# Antibody Fv swaps against the TfoX N-terminal domain-containing protein of Maritalea myrionectae

Target sequence: MGKSTRVEIPDQQLAAFDHLVERFADIERKGKTSPYTSVNGHMFSLLGKDGVLGIRLSKADQATFRAQYESGDFIQHGAVMRDYVKVPDDLLLDITAMVPWFEKSHQHAQSLKPK

Starting Fv, numbered sequentially along each chain: VH: EVQLQESGPSLVKPSQTLSLTCSVTGDSIDDDLWSWIRKFPGNKLEYMGYILDEELTNYHPSLKSRISITRDTSKNQYYLQLNSVTTEDTATYYCARASPFYWGQGTSVTVSS VL: DIVLTQSPATLSVTPGDSVSLSCRASQSFESPLHWYQQKSHESPRLLIKYVSELASGIPSRFSGSGSGTDFTLSINSVETEDFGMYFCQQNVDFLATFGGGTKLEIK

The predicted pose of the binder on its target:
């Protein structure tokens, strides 16, 4: 009788993330209860168990994002995720506004040395 | 209730590979972050590394040349391999979930001729 | 690398005393700080997460505080079951580091 204390990701946030990732032919969504994306061994987005999306950005894009959206540190499993911004729920649900930010995140991760 | 249980040899000779298994019950290992930590004589803790999936692993920089963390989701197990051990690798080894809020019971490993 | 330095290394007290254990980070960091207790022959047990949040099942005599580079674990009225090792821990990008520990022992 193993009972997980796992928090289920809200259906709306999960569907929004899946739809977002589907807009990119070269990106595969991985994970079951904590969906994520990666390229060359570098994770660049993570949908937390709390339904909050974090995306990894360059320092310049982080500054631009935080000037436009209220965003705090992205903390998951007790860890701060360096270079991640929290995506507000209303932005995650607005695919037209979100796609450009997801593209910047993907491009940033592609620029890192492959693992 | 999630449970983690370490298993493997309690004695390993220098220059050999230490291989440990963490068996997880009560939750799927492909749903979270899983790690290995060790405690040296003298009570010093070292976080050795983690696995999120087969492409997303990372290791303590001092161990990168000789450590591997892998998993088998069909058995709900994940593994530690530590190559070329010395007596300085004598420690209690723990598997852990998340960062690392939840710990296994630990297994004592002695590296000795 | 963020180095966590705990002091004192050993703290000898009588049950009923109130004590504070220090954890200092080599640089300010954005990650919350966590505290663990480890008694002899047991696995580490989470006490405090995110600087000040008491973990489930932990008595209220334990508390945490701090910010920036300086963090404190406090125990009001130490009980005999509290003797053991205490570790602080931080985690950036899932690669944790631990302080060197404080041994709380009976005087």
């Amino acid at each position: 009788m193993g009972k997980s204390t796992r928090v289920e990701i809200p259906d709306q946030q999960l569907a929004a993330f899946d739809h977002l990732v589907e807009r990119f032919a070269d990106i595969e969504r991985k994970g079951k209860t904590s969906p994520y994306t990666s390229v060359n061994g570098h994770m660049f987005s993570l949908l937390g168990k709390d339904g909050v999306l974090g995306i990894r950005l360059s320092k310049a894009d982080q500054a631009t994002f935080r000037a436009q959206y209220e965003s705090g540190d992205f903390i998951q499993h007790g860890a701060v995720m360096r270079d991640y911004v929290k995506v507000p729920d209303d932005l995650l649900l607005d695919i037209t506004a979100m796609v450009p930010w997801f593209e910047k995140s993907h491009q940033h991760a592609q620029s890192l040395k492959p693992k | 209730e999630v449970q983690l249980q370490e298993s493997g040899p309690s004695l390993v000779k220098p220059s050999q590979t230490l291989s440990l298994t963490c068996s997880v019950t009560g939750d799927s290992i492909d749903d979270d972050l899983w790690s290995w930590i060790r405690k040296f004589p003298g009570n010093k803790l070292e976080y050795m590394g983690y696995i999120l999936d087969e492409e997303l692993t990372n290791y303590h920089p001092s161990l990168k040349s000789r450590i591997s963390i892998t998993r088998d989701t069909s058995k709900n197990q994940y593994y530690l391999q530590l190559n070329s051990v010395t007596t300085e690798d004598t420690a209690t080894y723990y598997c852990a979930r998340a960062s690392p809020f939840y710990w296994g019971q630990g297994t004592s490993v002695t590296v000795s001729s | 690398d963020i180095v966590l330095t705990q002091s004192p290394a050993t703290l000898s007290v009588t049950p009923g005393d109130s004590v504070s254990l220090s954890c200092r980070a080599s640089q300010s960091f954005e990650s919350p700080l966590h505290w663990y207790q480890q008694k002899s022959h047991e696995s580490p047990r989470l006490l405090i997460k995110y600087v000040s949040e008491l973990a489930s099942g932990i008595p209220s005599r334990f508390s945490g505080s701090g910010s920036g580079t300086d963090f404190t674990l406090s125990i009001n009225s130490v009980e005999t079951e509290d003797f053991g090792m205490y570790f602080c821990q931080q985690n950036v990008d899932f690669l944790a580091t631990f302080g060197g520990g404080t041994k709380l022992e009976i005087k």

All structures and outcomes here came from computational prediction, and none was measured in an assay.

## Trial 1: heavy-chain D27→N

D27→N, in CDR-H1, scored about level with the starting design, which remained the baseline. The aspartate had hydrogen-bonded to target S4, and the asparagine did so through its backbone. The negative charge here appeared dispensable.

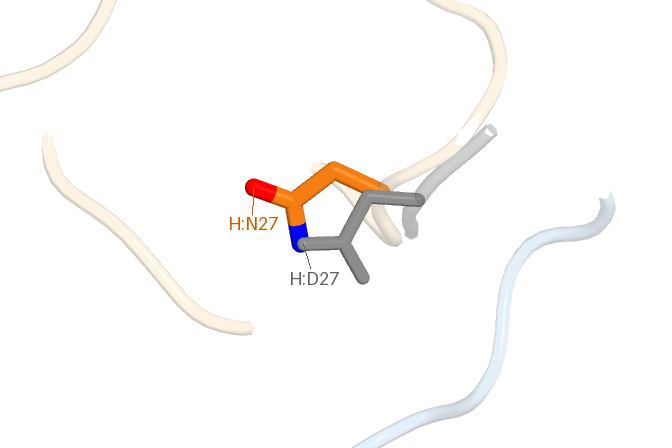
Heavy-chain D27→N, with the old side chain gray and the new one orange; target residues are blue in these close-ups, but none was near enough to draw here. Each close-up shows one of several predicted models, with close polar atoms joined by dashes; the text goes by what most predictions agree on, which may be fewer bonds.

## Trial 2: heavy-chain D30→E / F101→M / light-chain S52→K / V92→I

These four swaps together scored above the baseline and were carried forward. In CDR-H1, D30 had only grazed target K32, whereas the longer E30 lay against target R6 and T33, formed a salt bridge with R6 and hydrogen-bonded to target K49 through its backbone.

Heavy-chain M101 gave up the phenylalanine's contact with target G78. Light-chain position 52 had no lasting contact either way, and I92 covered target V80 and R82 as valine had. E30 changed most visibly, but this trial could not assign credit.

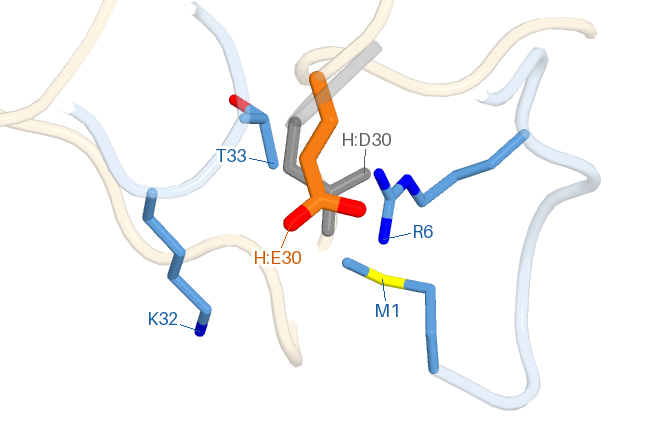
Heavy-chain D30→E beside target M1, R6, K32 and T33.

## Trial 3: heavy-chain E30→D

Reverting E30→D alone was predicted to weaken binding, so glutamate stayed. Aspartate kept the salt bridge to target R6 but no longer packed against target T33, and its backbone hydrogen bond moved from K49 to T33. Heavy-chain S28 also lost R6. With charge unchanged, glutamate's extra methylene probably gave the better fit.

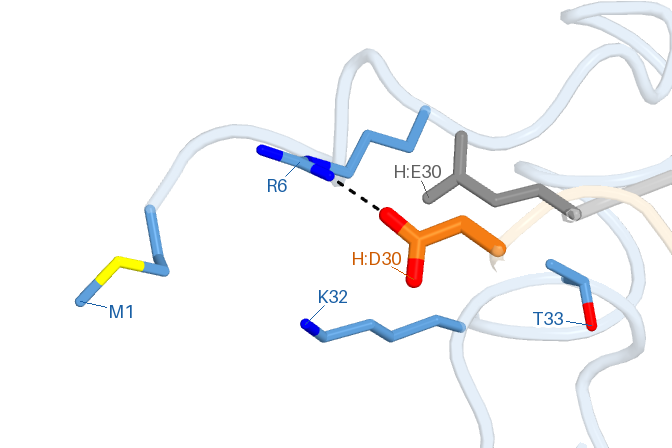
Heavy-chain E30→D with target M1, R6, K32 and T33.

## Trial 4: heavy-chain D53→G

The D53→G variant, altered in CDR-H2, scored below the baseline and was dropped. The aspartate had nestled against target G31 and S34 and hydrogen-bonded to the backbone of K32, T33 and S34. Glycine merely brushed target Y36, and heavy-chain S28 and E30 lost packing too. A carboxylate can gather several backbone NH groups, so D53 probably anchored this target loop.

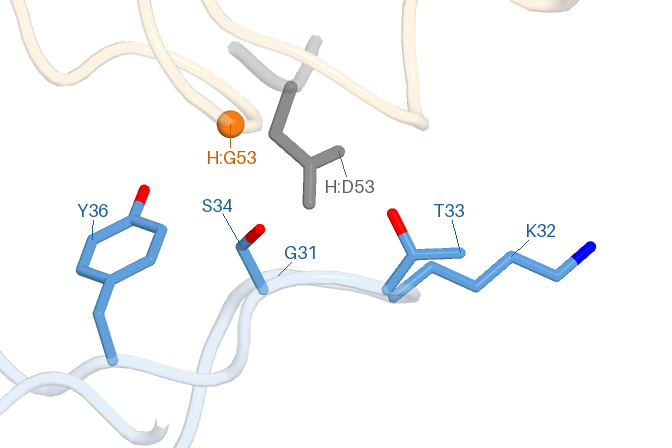
Heavy-chain D53→G at target G31, K32, T33, S34 and Y36.

## Trial 5: light-chain N91→S

With N91→S in CDR-L3, the Fv was predicted to bind more tightly and became the baseline. Both residues rested on target A79 and made a main-chain hydrogen bond with V80. Serine added a hydrogen bond to the backbone of target G78, suggesting that its short hydroxyl suited this spot better than the longer amide.

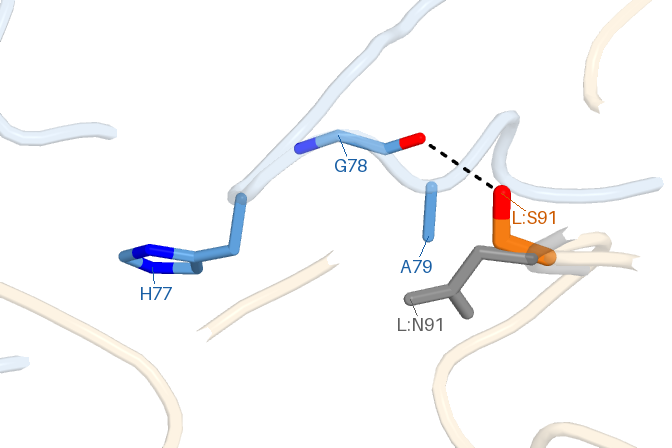
Light-chain N91→S near target H77, G78 and A79.

## Trial 6: heavy-chain D32→A / L56→M / light-chain Y50→N / F94→W

This combination was predicted to bind worse and was not kept. Heavy-chain A32 could not make the aspartate's hydrogen bond to target H77, while M56 covered target Y36 and M43 just as leucine had. Light-chain N50 lost a marginal contact with target G78.

In CDR-L3, W94 retained the phenylalanine's contacts with target L46, Q76, H77, A79 and M81, adding M43 and a hydrogen bond to the Q76 backbone. The lost H77 bond may have outweighed those additions, but no swap was isolated.

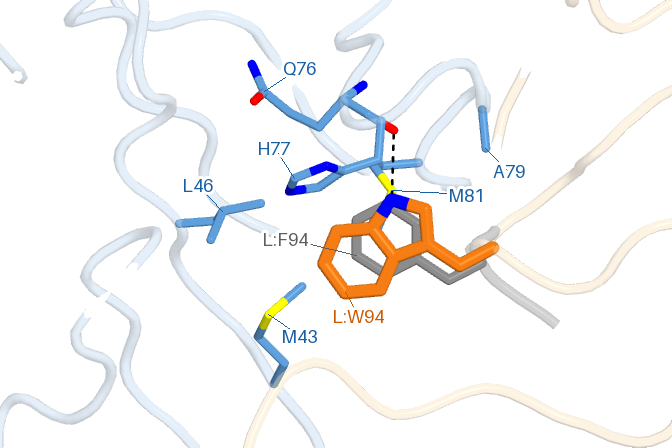
Light-chain F94→W among target M43, L46, Q76, H77, A79 and M81.

## Trial 7: heavy-chain S99→G

S99→G, in CDR-H3, scored below the baseline, and serine was retained. Serine had formed a backbone-to-backbone hydrogen bond with target H77, a residue that glycine hardly reached. Glycine has the same backbone groups, so its greater flexibility may have let the loop slip out of position.

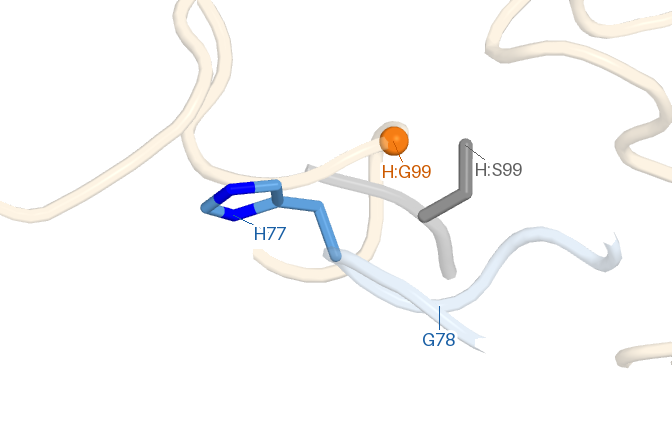
Heavy-chain S99→G next to target H77 and G78.

## Trial 8: heavy-chain D31→H / L33→T / L52→N / E55→D

Predicted binding was far worse with these swaps, and the baseline stood. No reliable complex emerged, so only the old contacts could be read. In CDR-H1, D31 had engaged target R6 and V7, and L33 had leaned on target H77. In CDR-H2, L52 had touched target S34 and H77, and the E55 backbone had bonded to Y36. Making both leucines polar may have stripped nonpolar support from H77, though any of the four could have contributed.

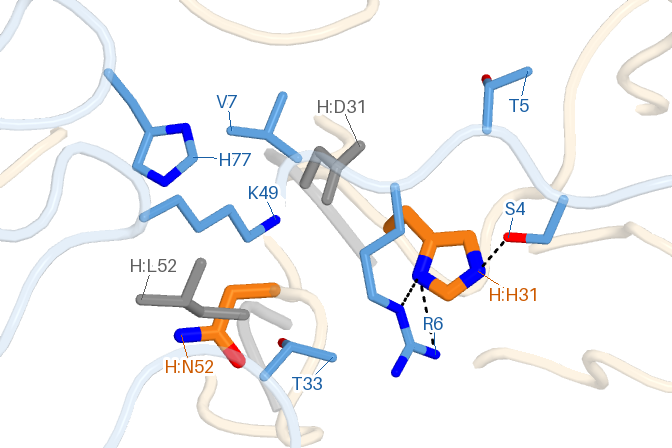
Heavy-chain D31→H / L52→N with target S4, T5, R6, V7, T33, K49 and H77.

## Trial 9: light-chain D93→P

On its own, D93→P scored far below the baseline and was discarded. The model could not place this variant with confidence. The CDR-L3 aspartate had paired main chains with target V80, hydrogen-bonded to the R82 backbone and formed a salt bridge with R82. Proline lacks both the carboxylate and a backbone NH, and restricts loop shape, so it plausibly disrupted all three interactions.

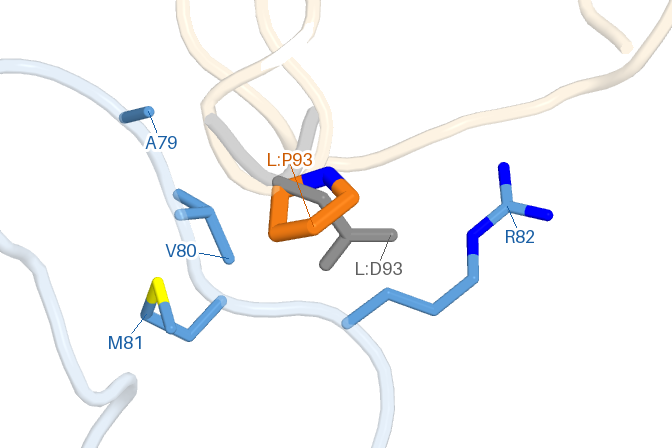
Light-chain D93→P alongside target A79, V80, M81 and R82.

## Trial 10: heavy-chain D31→Q / D53→W / light-chain E30→N / D93→F

This variant was predicted to bind far more weakly and was set aside. It yielded no trustworthy binding geometry. Light-chain E30→N removed a negative charge near target D73, which in principle should have eased repulsion. The other swaps removed the aspartates facing target R6 and V7, the G31–S34 loop, and R82. Bulky aromatics at heavy-chain 53 and light-chain 93 could not reproduce a carboxylate's bonding, a likely but unisolated cause.

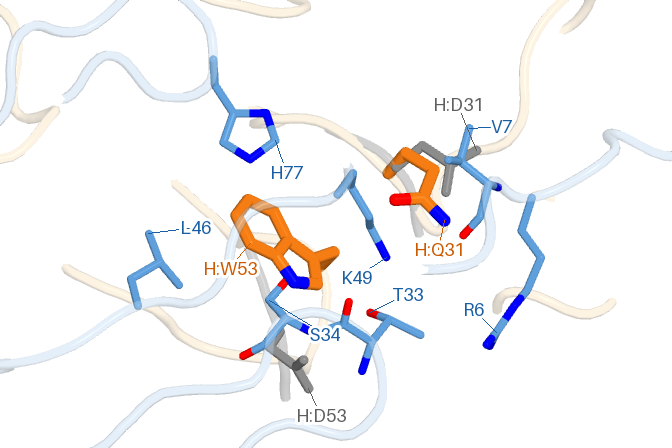
Heavy-chain D53→W / D31→Q, overlaid on the baseline pose, with target R6, V7, T33, S34, L46, K49 and H77.

## Trial 11: heavy-chain S28→A

S28→A, in CDR-H1, scored above the baseline and replaced it. Serine had sat against target S4 and R6, while alanine sat against K3 and R6. Target K3 also gained a salt bridge with heavy-chain E30, a hydrogen bond to the backbone of framework T73 and packing with framework N76. The small methyl group apparently let the target's N-terminal segment settle against the heavy chain.

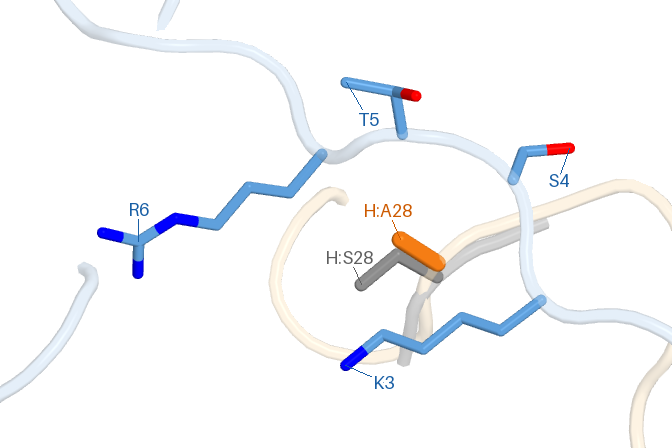
Heavy-chain S28→A by target K3, S4, T5 and R6.

## Trial 12: heavy-chain D31→L / L33→F / light-chain I92→L / F94→E

The resulting Fv was predicted to bind far worse, and none of the swaps was kept. The pose shifted. Heavy-chain position 31 left target R6 and V7 for S34, Y36, L46 and H77, and position 33 moved from H77 to M81. Light-chain L92 held target R82 but lost V80, while E94 kept only M81 from the phenylalanine's broad patch. A charge probably suited that largely nonpolar patch poorly, but the shift obscured individual effects.

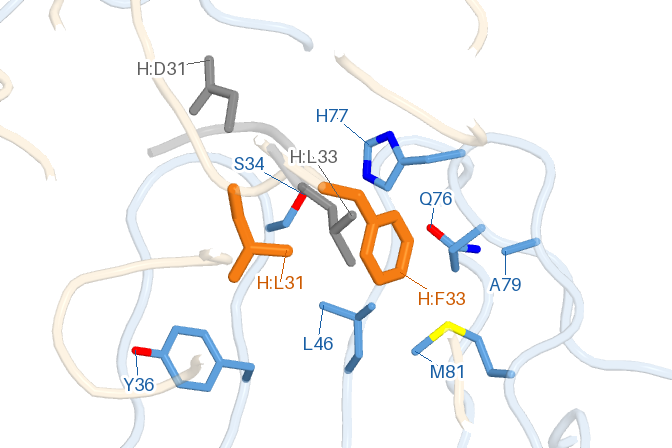
Heavy-chain D31→L / L33→F with target S34, Y36, L46, Q76, H77, A79 and M81.

## Trial 13: heavy-chain A28→S / E30→D / light-chain S91→N / I92→V

Restoring these four starting residues scored far below the baseline, which was left unchanged. Heavy-chain S28 had no persistent target contact, and D30 made only a backbone hydrogen bond to target T33, so both positions lost K3 and R6. Light-chain N91 lacked the bond to target G78, whereas V92 matched isoleucine's contacts. The decline agreed with the earlier single swaps at the first three positions.

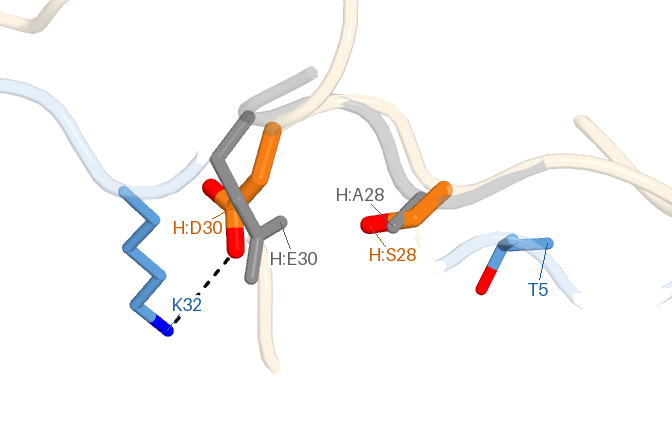
Heavy-chain E30→D / A28→S near target T5 and K32.

## Trial 14: heavy-chain E30→D

With A28 now present, E30→D was predicted to bind far more weakly, and glutamate again stayed. Aspartate still touched target R6, T33 and K49, but its salt bridge went to R6 instead of K3. Heavy-chain A28 lost K3 as well. The penalty exceeded that in trial 3, perhaps because glutamate's reach now also secured the target's N-terminal segment.

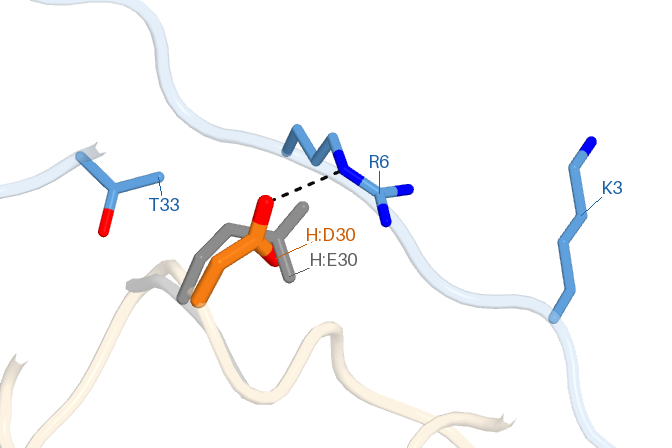
Heavy-chain E30→D with target K3, R6 and T33.

## Trial 15: light-chain S91→A

The S91→A variant scored below the baseline and was not adopted. Alanine preserved the packing on target A79 and the main-chain bond with V80, but lost the hydrogen bond to G78. Since asparagine had also lacked that bond, serine's advantage seemed to come from its hydroxyl rather than from small size alone.

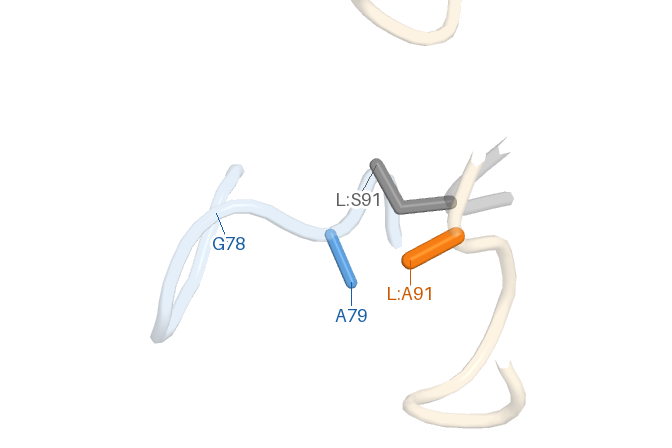
Light-chain S91→A beside target G78 and A79.

## Trial 16: heavy-chain D27→S / D32→Q / light-chain H34→Q / S91→V

Together these swaps were predicted to bind worse, leaving the baseline in place. Heavy-chain S27 made a backbone hydrogen bond to target S4, which aspartate had only skimmed, but Q32 lost the hydrogen bond to target H77. Light-chain position 34 stayed out of regular contact. The branched V91 still touched target A79 but bonded to neither G78 nor V80. The lost bonds at heavy-chain 32 and light-chain 91 offered a plausible explanation, though their effects could not be separated.

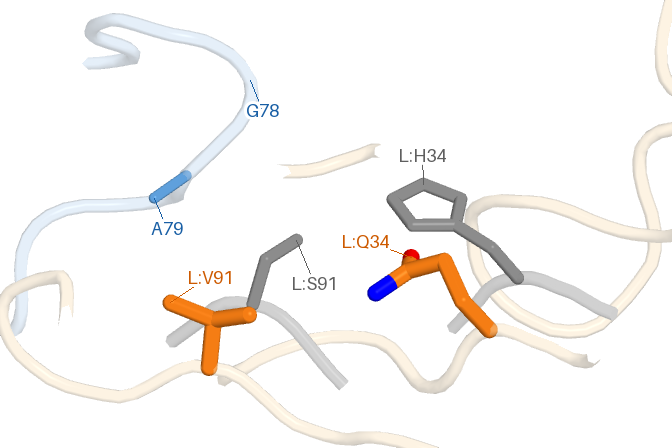
Light-chain S91→V / H34→Q with target G78 and A79.

## The resulting design

The best design came from trial 11 and scored far above the start, with a confidently modelled interface. It carried heavy-chain S28→A / D30→E / F101→M and light-chain S52→K / N91→S / V92→I.

Final sequence: VH: EVQLQESGPSLVKPSQTLSLTCSVTGDAIEDDLWSWIRKFPGNKLEYMGYILDEELTNYHPSLKSRISITRDTSKNQYYLQLNSVTTEDTATYYCARASPMYWGQGTSVTVSS VL: DIVLTQSPATLSVTPGDSVSLSCRASQSFESPLHWYQQKSHESPRLLIKYVKELASGIPSRFSGSGSGTDFTLSINSVETEDFGMYFCQQSIDFLATFGGGTKLEIK

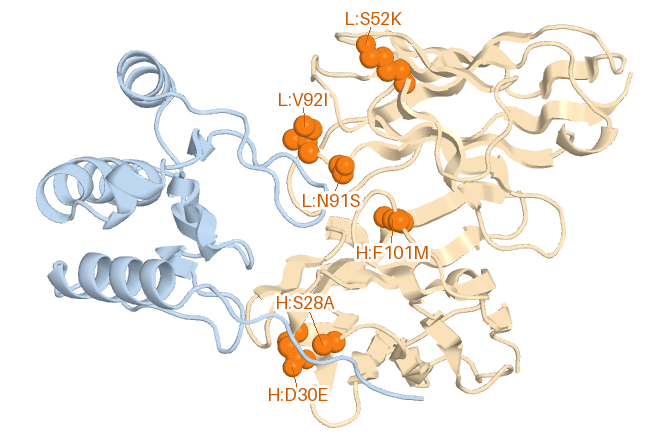
The whole final complex, with the target pale blue, the binder pale orange and side chains that differ from the start as orange spheres.

## What the predictions favor for this target

On the heavy chain, the predictions favored a small nonpolar A28 and a long acidic E30 against target K3 and R6, with D53 bonding to the K32–S34 backbone and S99 pairing with H77. On the light chain, they favored a hydroxyl at 91 for target G78 and an aspartate at 93 for V80 and R82. Single swaps supported each of these choices.

Heavy-chain D31 at target R6 and V7, D32, L33 and L52 around H77, and L56 on Y36 and M43 also lined the modelled interface. So did light-chain I92 on V80 and R82, and aromatic F94 between L46 and M81. These changed only in combinations, so their individual importance remained uncertain.

The predictions disfavored shortening heavy-chain E30, glycine at heavy-chain 53 or 99, removing the hydroxyl at light-chain 91, and proline at light-chain 93. Much of the modelled grip was on the backbone of target loops, which appeared to call for polar groups of exactly the right reach.